The target is the plasmid mobilization relaxosome protein MobC from Muribaculaceae.

Target sequence: MKVCTAEKFDLLTKAGQAGLTPTEYIRQSVAHSVVKERMTPELAEFRRDVCGMKNNLNQTAHVANRDGYAFAAQMNRELCARLDNALKHFGL

Starting minibinder: PTPEERAQILKEDYGANVTVEKTGKRLKITIEMPRPSKRQQRQMKRVIQIISARRGEKAEVEIIPAGPPVSKQLFLLILLDVLMLVHAV

Folding the sequences together gives this model.
Amino acid sequence: MKVCTAEKFDLLTKAGQAGLTPTEYIRQSVAHSVVKERMTPELAEFRRDVCGMKNNLNQTAHVANRDGYAFAAQMNRELCARLDNALKHFGL
Amino acid sequence: PTPEERAQILKEDYGANVTVEKTGKRLKITIEMPRPSKRQQRQMKRVIQIISARRGEKAEVEIIPAGPPVSKQLFLLILLDVLMLVHAV
Repeated sequence: MKVCTAEKFDLLTKAGQAGLTPTEYIRQSVAHSVVKERMTPELAEFRRDVCGMKNNLNQTAHVANRDGYAFAAQMNRELCARLDNALKHFGL
Repeated sequence: PTPEERAQILKEDYGANVTVEKTGKRLKITIEMPRPSKRQQRQMKRVIQIISARRGEKAEVEIIPAGPPVSKQLFLLILLDVLMLVHAV
């Protein structure tokens, strides 16, 4: 079955503004919604792992830049940007 | 980058030999890489299958461990670049 609105945050906000529960708002919205595929547990784990790697690289880049290793800091920032672009590309 | 260029980068930069054979809506993907754990192999296969299914394609993934155990960082980079390669074919 396909019954999901786009964003949890936006749905909760819109339901609250309309004086509806999230369930009531979902039912009212279903006929007009385009449902995006929800992230499966396997993709969520993958996204979490990639985000964790990105955070570690960013922390390492910060330390390297502070300690005068500018080339290593730049390489880590470039890898972080590539990870971000890849996540966007796959809708993660 | 072309699929051939992406496969070369995987080999040169990550030590992963990857081939993708597409027949209609079926993909046969063979990945020879530093040794992933059983959990990592399941994740790799499932992620590739799920992403391929978004384009209506059915992916059959074979992983051939070769060499030393893969680090977590290298595993994730290989998986990301395999996904990019699969989308380029």

All structures and binding effects described here come from computation rather than measurement.

## Step 1: H87S

The replacement H87S, in the binder's third helix, is predicted to be harmless. Histidine hydrogen-bonds to target H89 and rests against target F90, while serine only grazes F90. That hydrogen bond therefore looks dispensable. With nothing gained, the starting design remains the template, the best design so far and the basis for the next step.

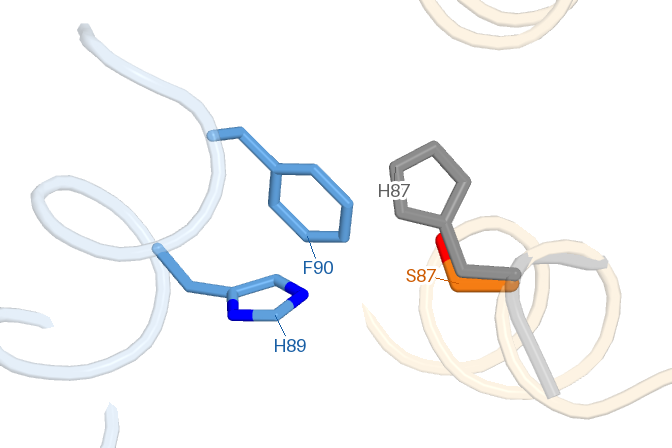
H87S near target H89 and F90, with the old side chain in gray, the new one in orange and target residues in blue. Dashes in these pictures mark polar contacts in a single prediction; a bond that most other predictions lack is treated as absent in the text.

## Step 2: M84Y

With M84Y, also in helix 3, predicted binding is improved. Methionine lies against target A86 and F90, and tyrosine keeps both while reaching H89. Binder L80 also shifts from target V50 to A86. The broad ring probably covers this patch of target helix more fully. Y84 joins the template.

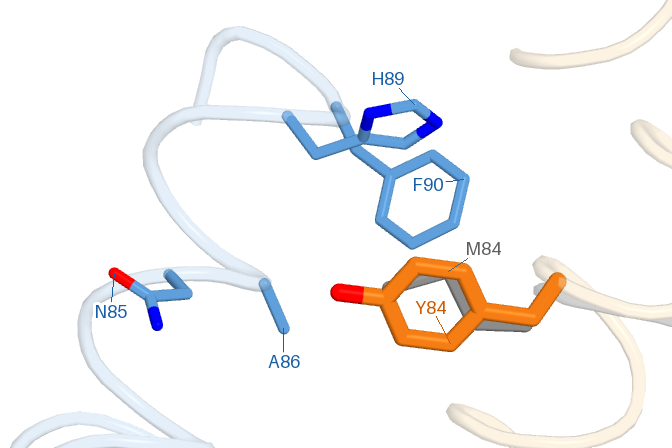
M84Y beside target N85, A86, H89 and F90.

## Step 3: Q43I

Q43I, in helix 2, is a predicted gain and is carried forward. Glutamine contacts target E45 and F46, whereas isoleucine sits against E42 and E45, and neighboring binder R42 picks up a salt bridge to target E42. Glutamates have nonpolar stems beneath their charged tips, which may be why a hydrophobic residue suits this acidic patch.

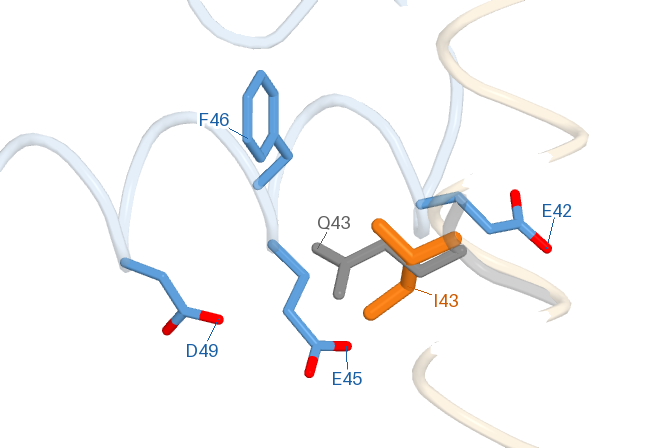
Q43I with target E42, E45, F46 and D49.

## Step 4: I43L

I43L leaves predicted binding essentially unchanged, so the template keeps isoleucine. Both isomers pack against target E42 and E45, suggesting that the branch position matters little. Nearby, the salt bridge to target E42 passes from binder R42 to binder R46.

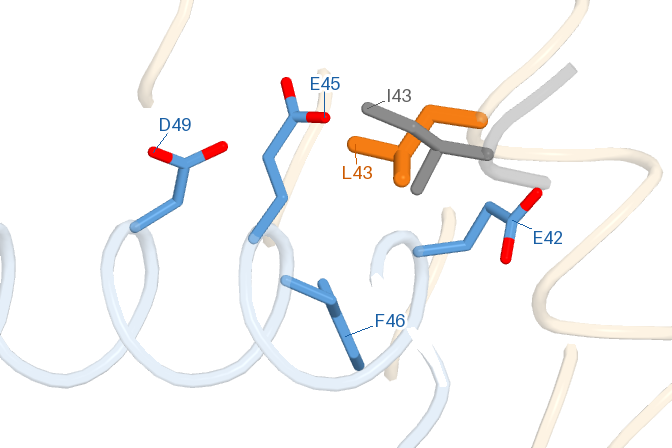
I43L alongside target E42, E45, F46 and D49.

## Step 5: Q73V

Predicted affinity is much lower with Q73V in helix 3, and the replacement is dropped. Valine still touches target M53, as glutamine does, but adjacent binder K72 loses its salt bridge to target D49. A short side chain that branches next to the backbone may sit awkwardly here and disturb its neighbor.

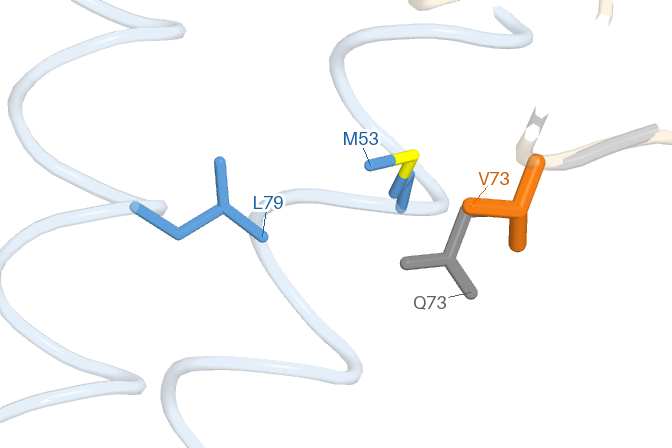
Q73V near the target's M53 and L79.

## Step 6: R54E

Reversing a charge in helix 2 with R54E is predicted to be harmless. Arginine hydrogen-bonds to the backbone of target F90, while glutamate instead forms a salt bridge with target R38. One polar interaction seems to make up for the other. The template retains R54.

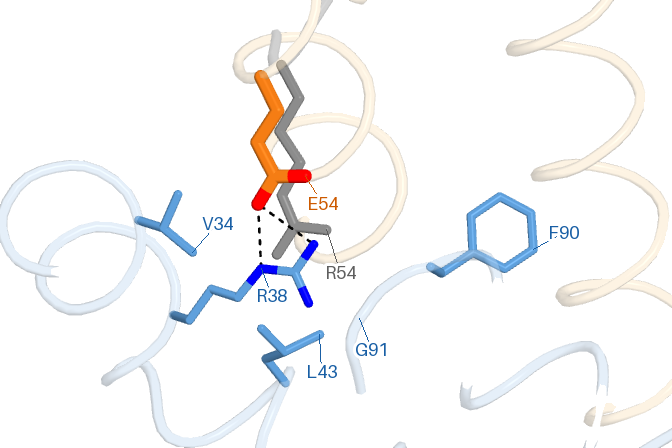
R54E among target V34, R38, L43, F90 and G91.

## Step 7: Q73E

Q73E makes no real difference to predicted binding and is not adopted. Glutamate has nearly the shape of glutamine and keeps the contact with target M53, and the binder's K72 salt bridge survives. Set beside valine, this suggests that shape matters more than charge at position 73.

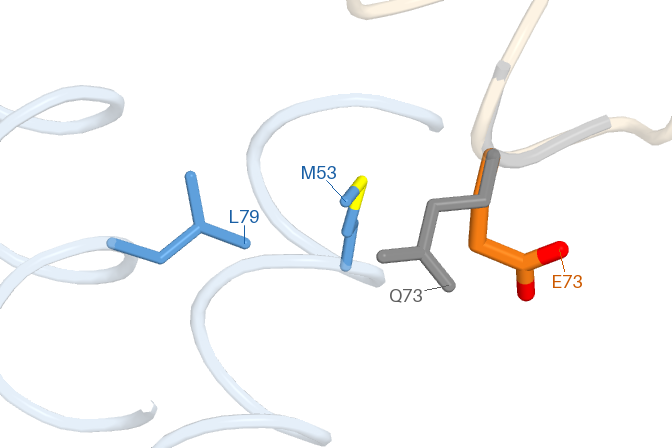
Q73E with the target's M53 and L79.

## Step 8: H87F

The modelled interface deteriorates with H87F, so histidine stays. Phenylalanine cannot hydrogen-bond to target H89 and makes only glancing contact with F90. Helix 2 contacts also rearrange, with binder R42 leaving target E42 and binder V47 leaving target L43. Since serine gives up the same hydrogen bond harmlessly, the larger nonpolar ring is the likelier problem.

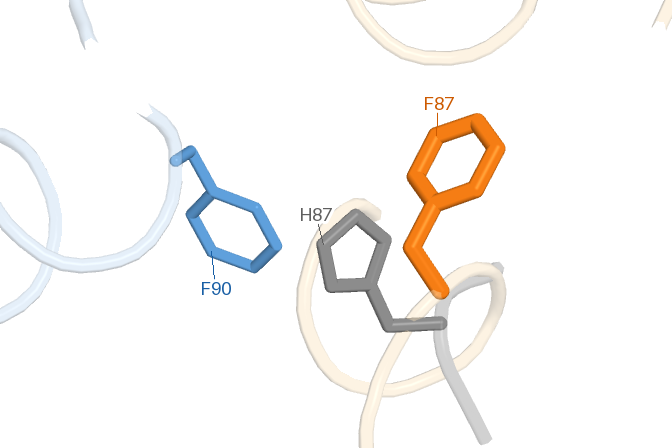
H87F beside target F90, with the old binder laid onto the new pose.

## Step 9: R39K

Predicted binding is about the same after R39K in helix 2. Lysine preserves the salt bridge to target E45, though not arginine's packing against that residue. A positive charge on a flexible chain appears sufficient, and the template stays as it is.

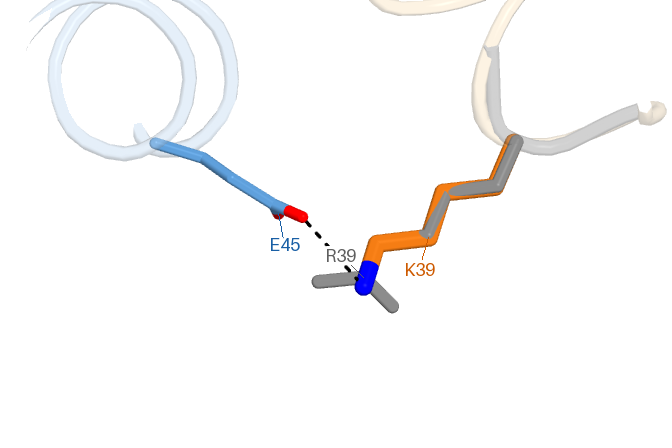
R39K next to target E45.

## Step 10: V47R

V47R, in helix 2, is a large predicted loss and is discarded. Valine nestles against target L43 and F46. The arginine variant cannot be placed reliably on the target, so its contacts are unknown, but a long, charged side chain is plausibly hard to accommodate on this hydrophobic surface.

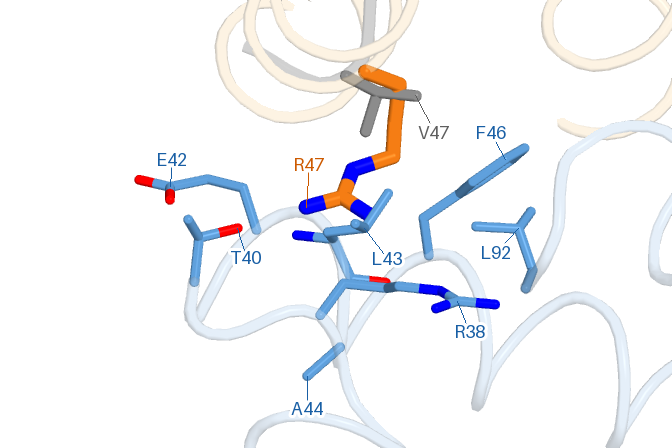
The V47R variant laid onto the earlier design's pose, amid target residues including T40, E42, L43 and F46.

## Step 11: Y84L

Y84L is predicted to be harmful, and the template keeps tyrosine. Where the ring spans target A86, H89 and F90, leucine reaches only F90. Tyrosine now outranks both methionine and leucine, which suggests that this site rewards breadth of coverage beyond simple hydrophobicity.

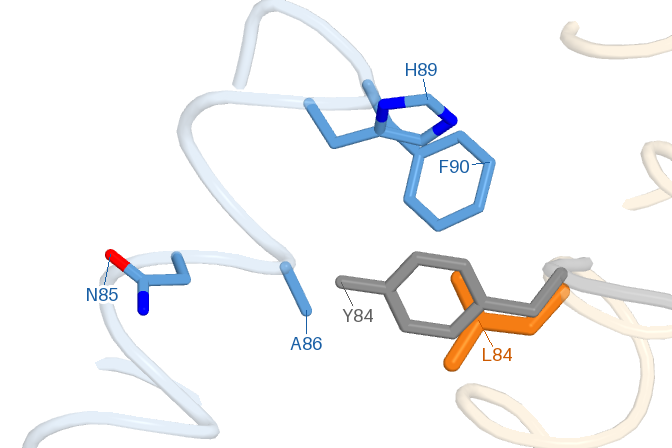
Y84L with target N85, A86, H89 and F90.

## Step 12: L79Y

With L79Y in the binder's helix 3, the modelled interface deteriorates sharply, and the replacement is rejected. Either side chain contacts target F46, but with tyrosine present, binder L76 loses F46 and binder K72 loses its packing and salt bridge with target D49. The extra bulk may push this stretch of helix out of place.

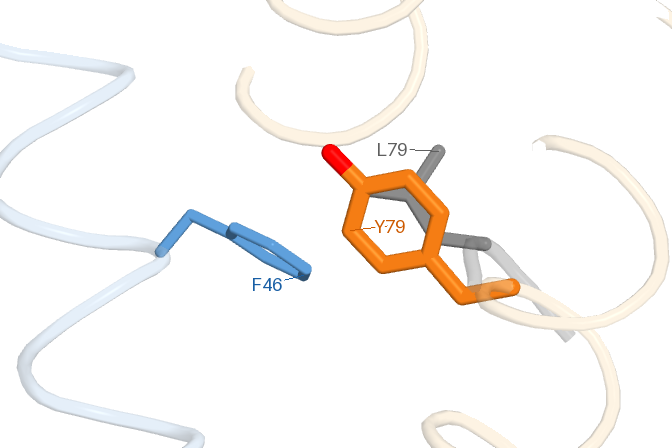
Binder L79Y beside target F46.

## Step 13: I43V

Shortening the side chain with I43V is predicted to be harmless. Valine holds on to target E42 but no longer reaches E45. Isoleucine, leucine and valine thus seem broadly interchangeable here, and isoleucine remains in the template.

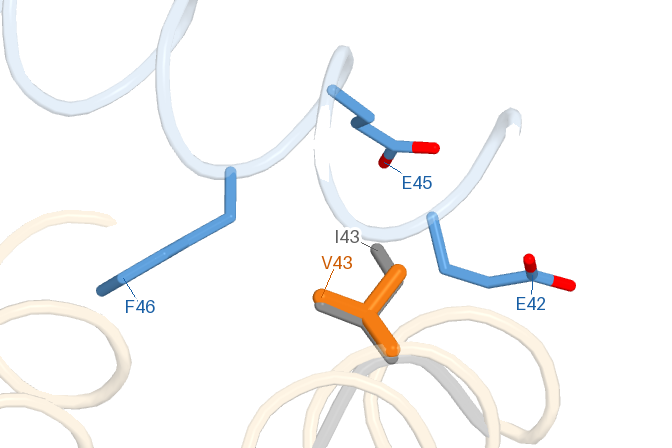
I43V near target E42, E45 and F46.

## Step 14: Y14D

Y14D, in helix 1, reduces predicted binding and is not kept. Tyrosine hydrogen-bonds to target R82, whereas aspartate finds no stable partner on the target. An acid might seem a natural match for arginine, but aspartate is probably too short to bridge the gap.

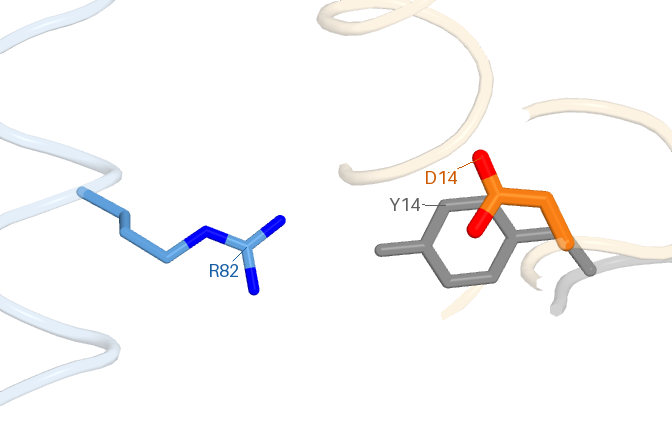
Y14D with target R82.

## Step 15: R42A

R42A, in helix 2, is neutral for predicted affinity, and the template is unaltered. Alanine gives up the salt bridge to target E42 and hardly reaches that residue, but binder R39 pairs with it instead. Nearby arginines can apparently cover for one another, as in step 4.

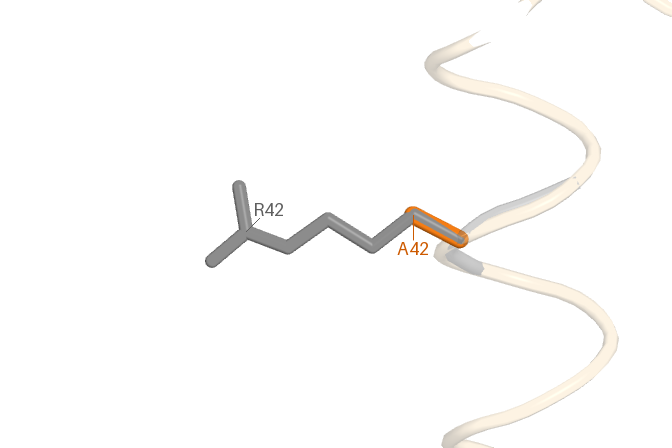
R42A with the old binder laid onto the new pose and no target residue close enough to be drawn.

## Step 16: L79V

The binder replacement L79V is predicted to be helpful and enters the template. Valine keeps leucine's contact with target F46. Binder I43 now reaches F46 too, binder L76 meets target V50, and binder R54 hydrogen-bonds to the backbone of target G91. In exchange, binder L83 leaves F46 and binder H87 loses its hydrogen bond. Together with the tyrosine result, this suggests that a smaller side chain lets the helices settle better around F46.

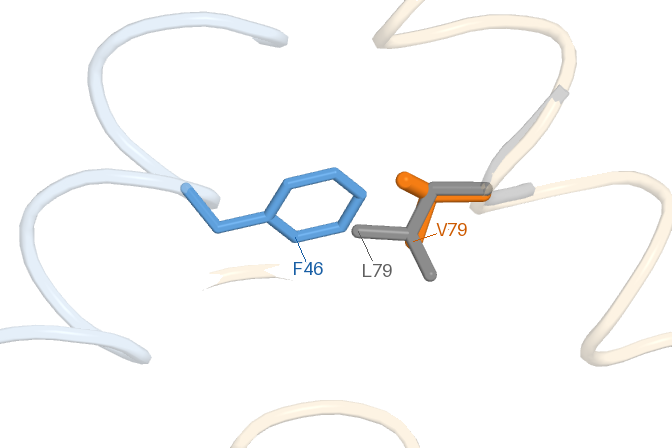
Binder L79V beside target F46.

## Step 17: L83Q

Predicted binding is greatly reduced by L83Q in the binder's helix 3, so leucine is retained. In the template it lies against target F90, while the variant yields no trustworthy bound arrangement to inspect. A likely cause is the cost of putting a polar amide into a hydrophobic contact.

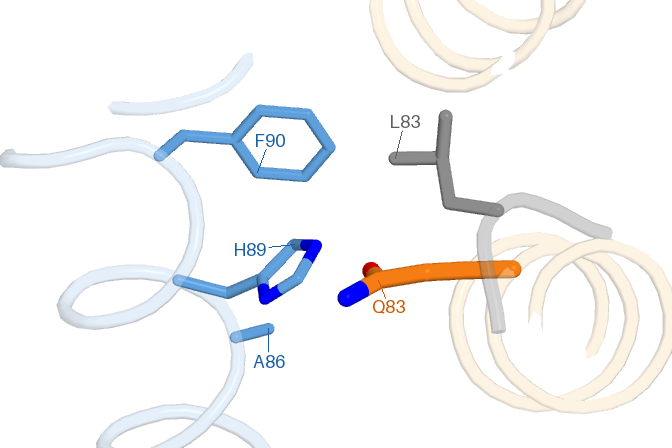
Binder L83Q near target A86, H89 and F90.

## Step 18: R54Y

R54Y brings a predicted loss and is set aside. In this template, arginine forms a salt bridge with target E37 and hydrogen-bonds to the backbone of target F90 and G91. Tyrosine makes no lasting target contact. Given that glutamate is tolerated in step 6, the position seems to favor a flexible, charged residue that can find a polar partner.

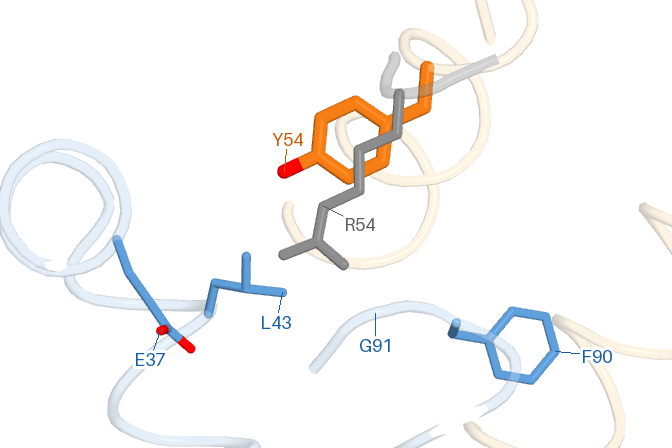
R54Y among target E37, L43, F90 and G91.

## Step 19: Y84L

Y84L, this time on the template carrying V79, gives lower predicted affinity. Leucine again keeps target F90 but loses A86 and H89. Binder H87 regains its hydrogen bond to target H89, while binder R54 loses its bond to target G91. The preference for tyrosine holds in both backgrounds, and Y84 stays.

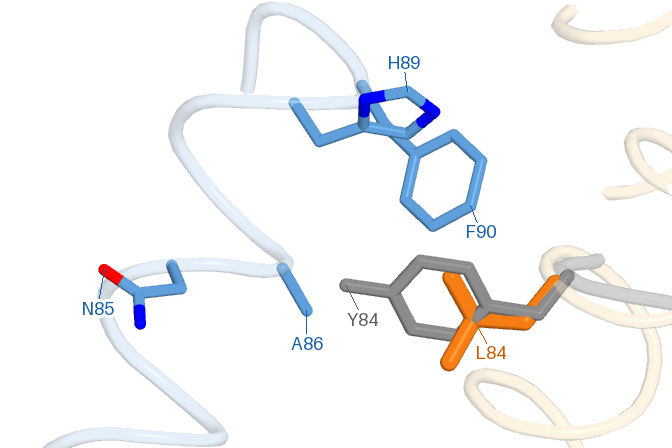
Y84L alongside target N85, A86, H89 and F90.

## The final design and what MobC favors

The best design carries Q43I, L79V and M84Y, and its predicted binding is greatly improved over the start, with a confidently modelled interface.

Final sequence: PTPEERAQILKEDYGANVTVEKTGKRLKITIEMPRPSKRQQRIMKRVIQIISARRGEKAEVEIIPAGPPVSKQLFLLIVLDVLYLVHAV

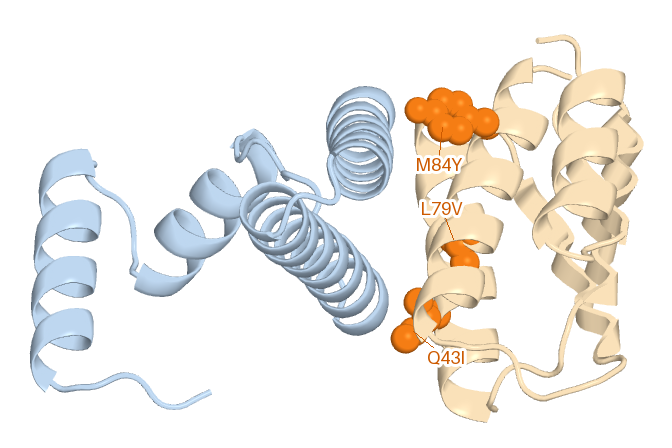
The final complex, with the target in pale blue, the binder in pale orange and the side chains that differ from the start as orange spheres.

The predictions favor a hydrophobic face, built from binder helices 2 and 3, that covers target L43, F46, V50, M53, A86 and F90. Binder V47, I50, I51, L76, L77, V79, L80, L83 and Y84 supply it. Size preferences are local: position 79 does best with a small valine, position 84 with a broad tyrosine, and position 43 accepts isoleucine, leucine or valine.

Around that face, binder R39, R42, R54 and K72 pair with target E45, E42, E37 and D49, respectively. This rim is more forgiving in the models, tolerating lysine at 39, alanine at 42 or glutamate at 54. Elsewhere on the binder, the predictions favor tyrosine at 14 to reach target R82, glutamine or glutamate at 73, and histidine or serine at 87.

The replacements most worth avoiding, given their large predicted losses, are arginine at 47 or glutamine at 83 within the hydrophobic face, bulky tyrosine at 79 and valine at 73. Aspartate at 14, tyrosine at 54, leucine at 84 and phenylalanine at 87 are also predicted to be harmful.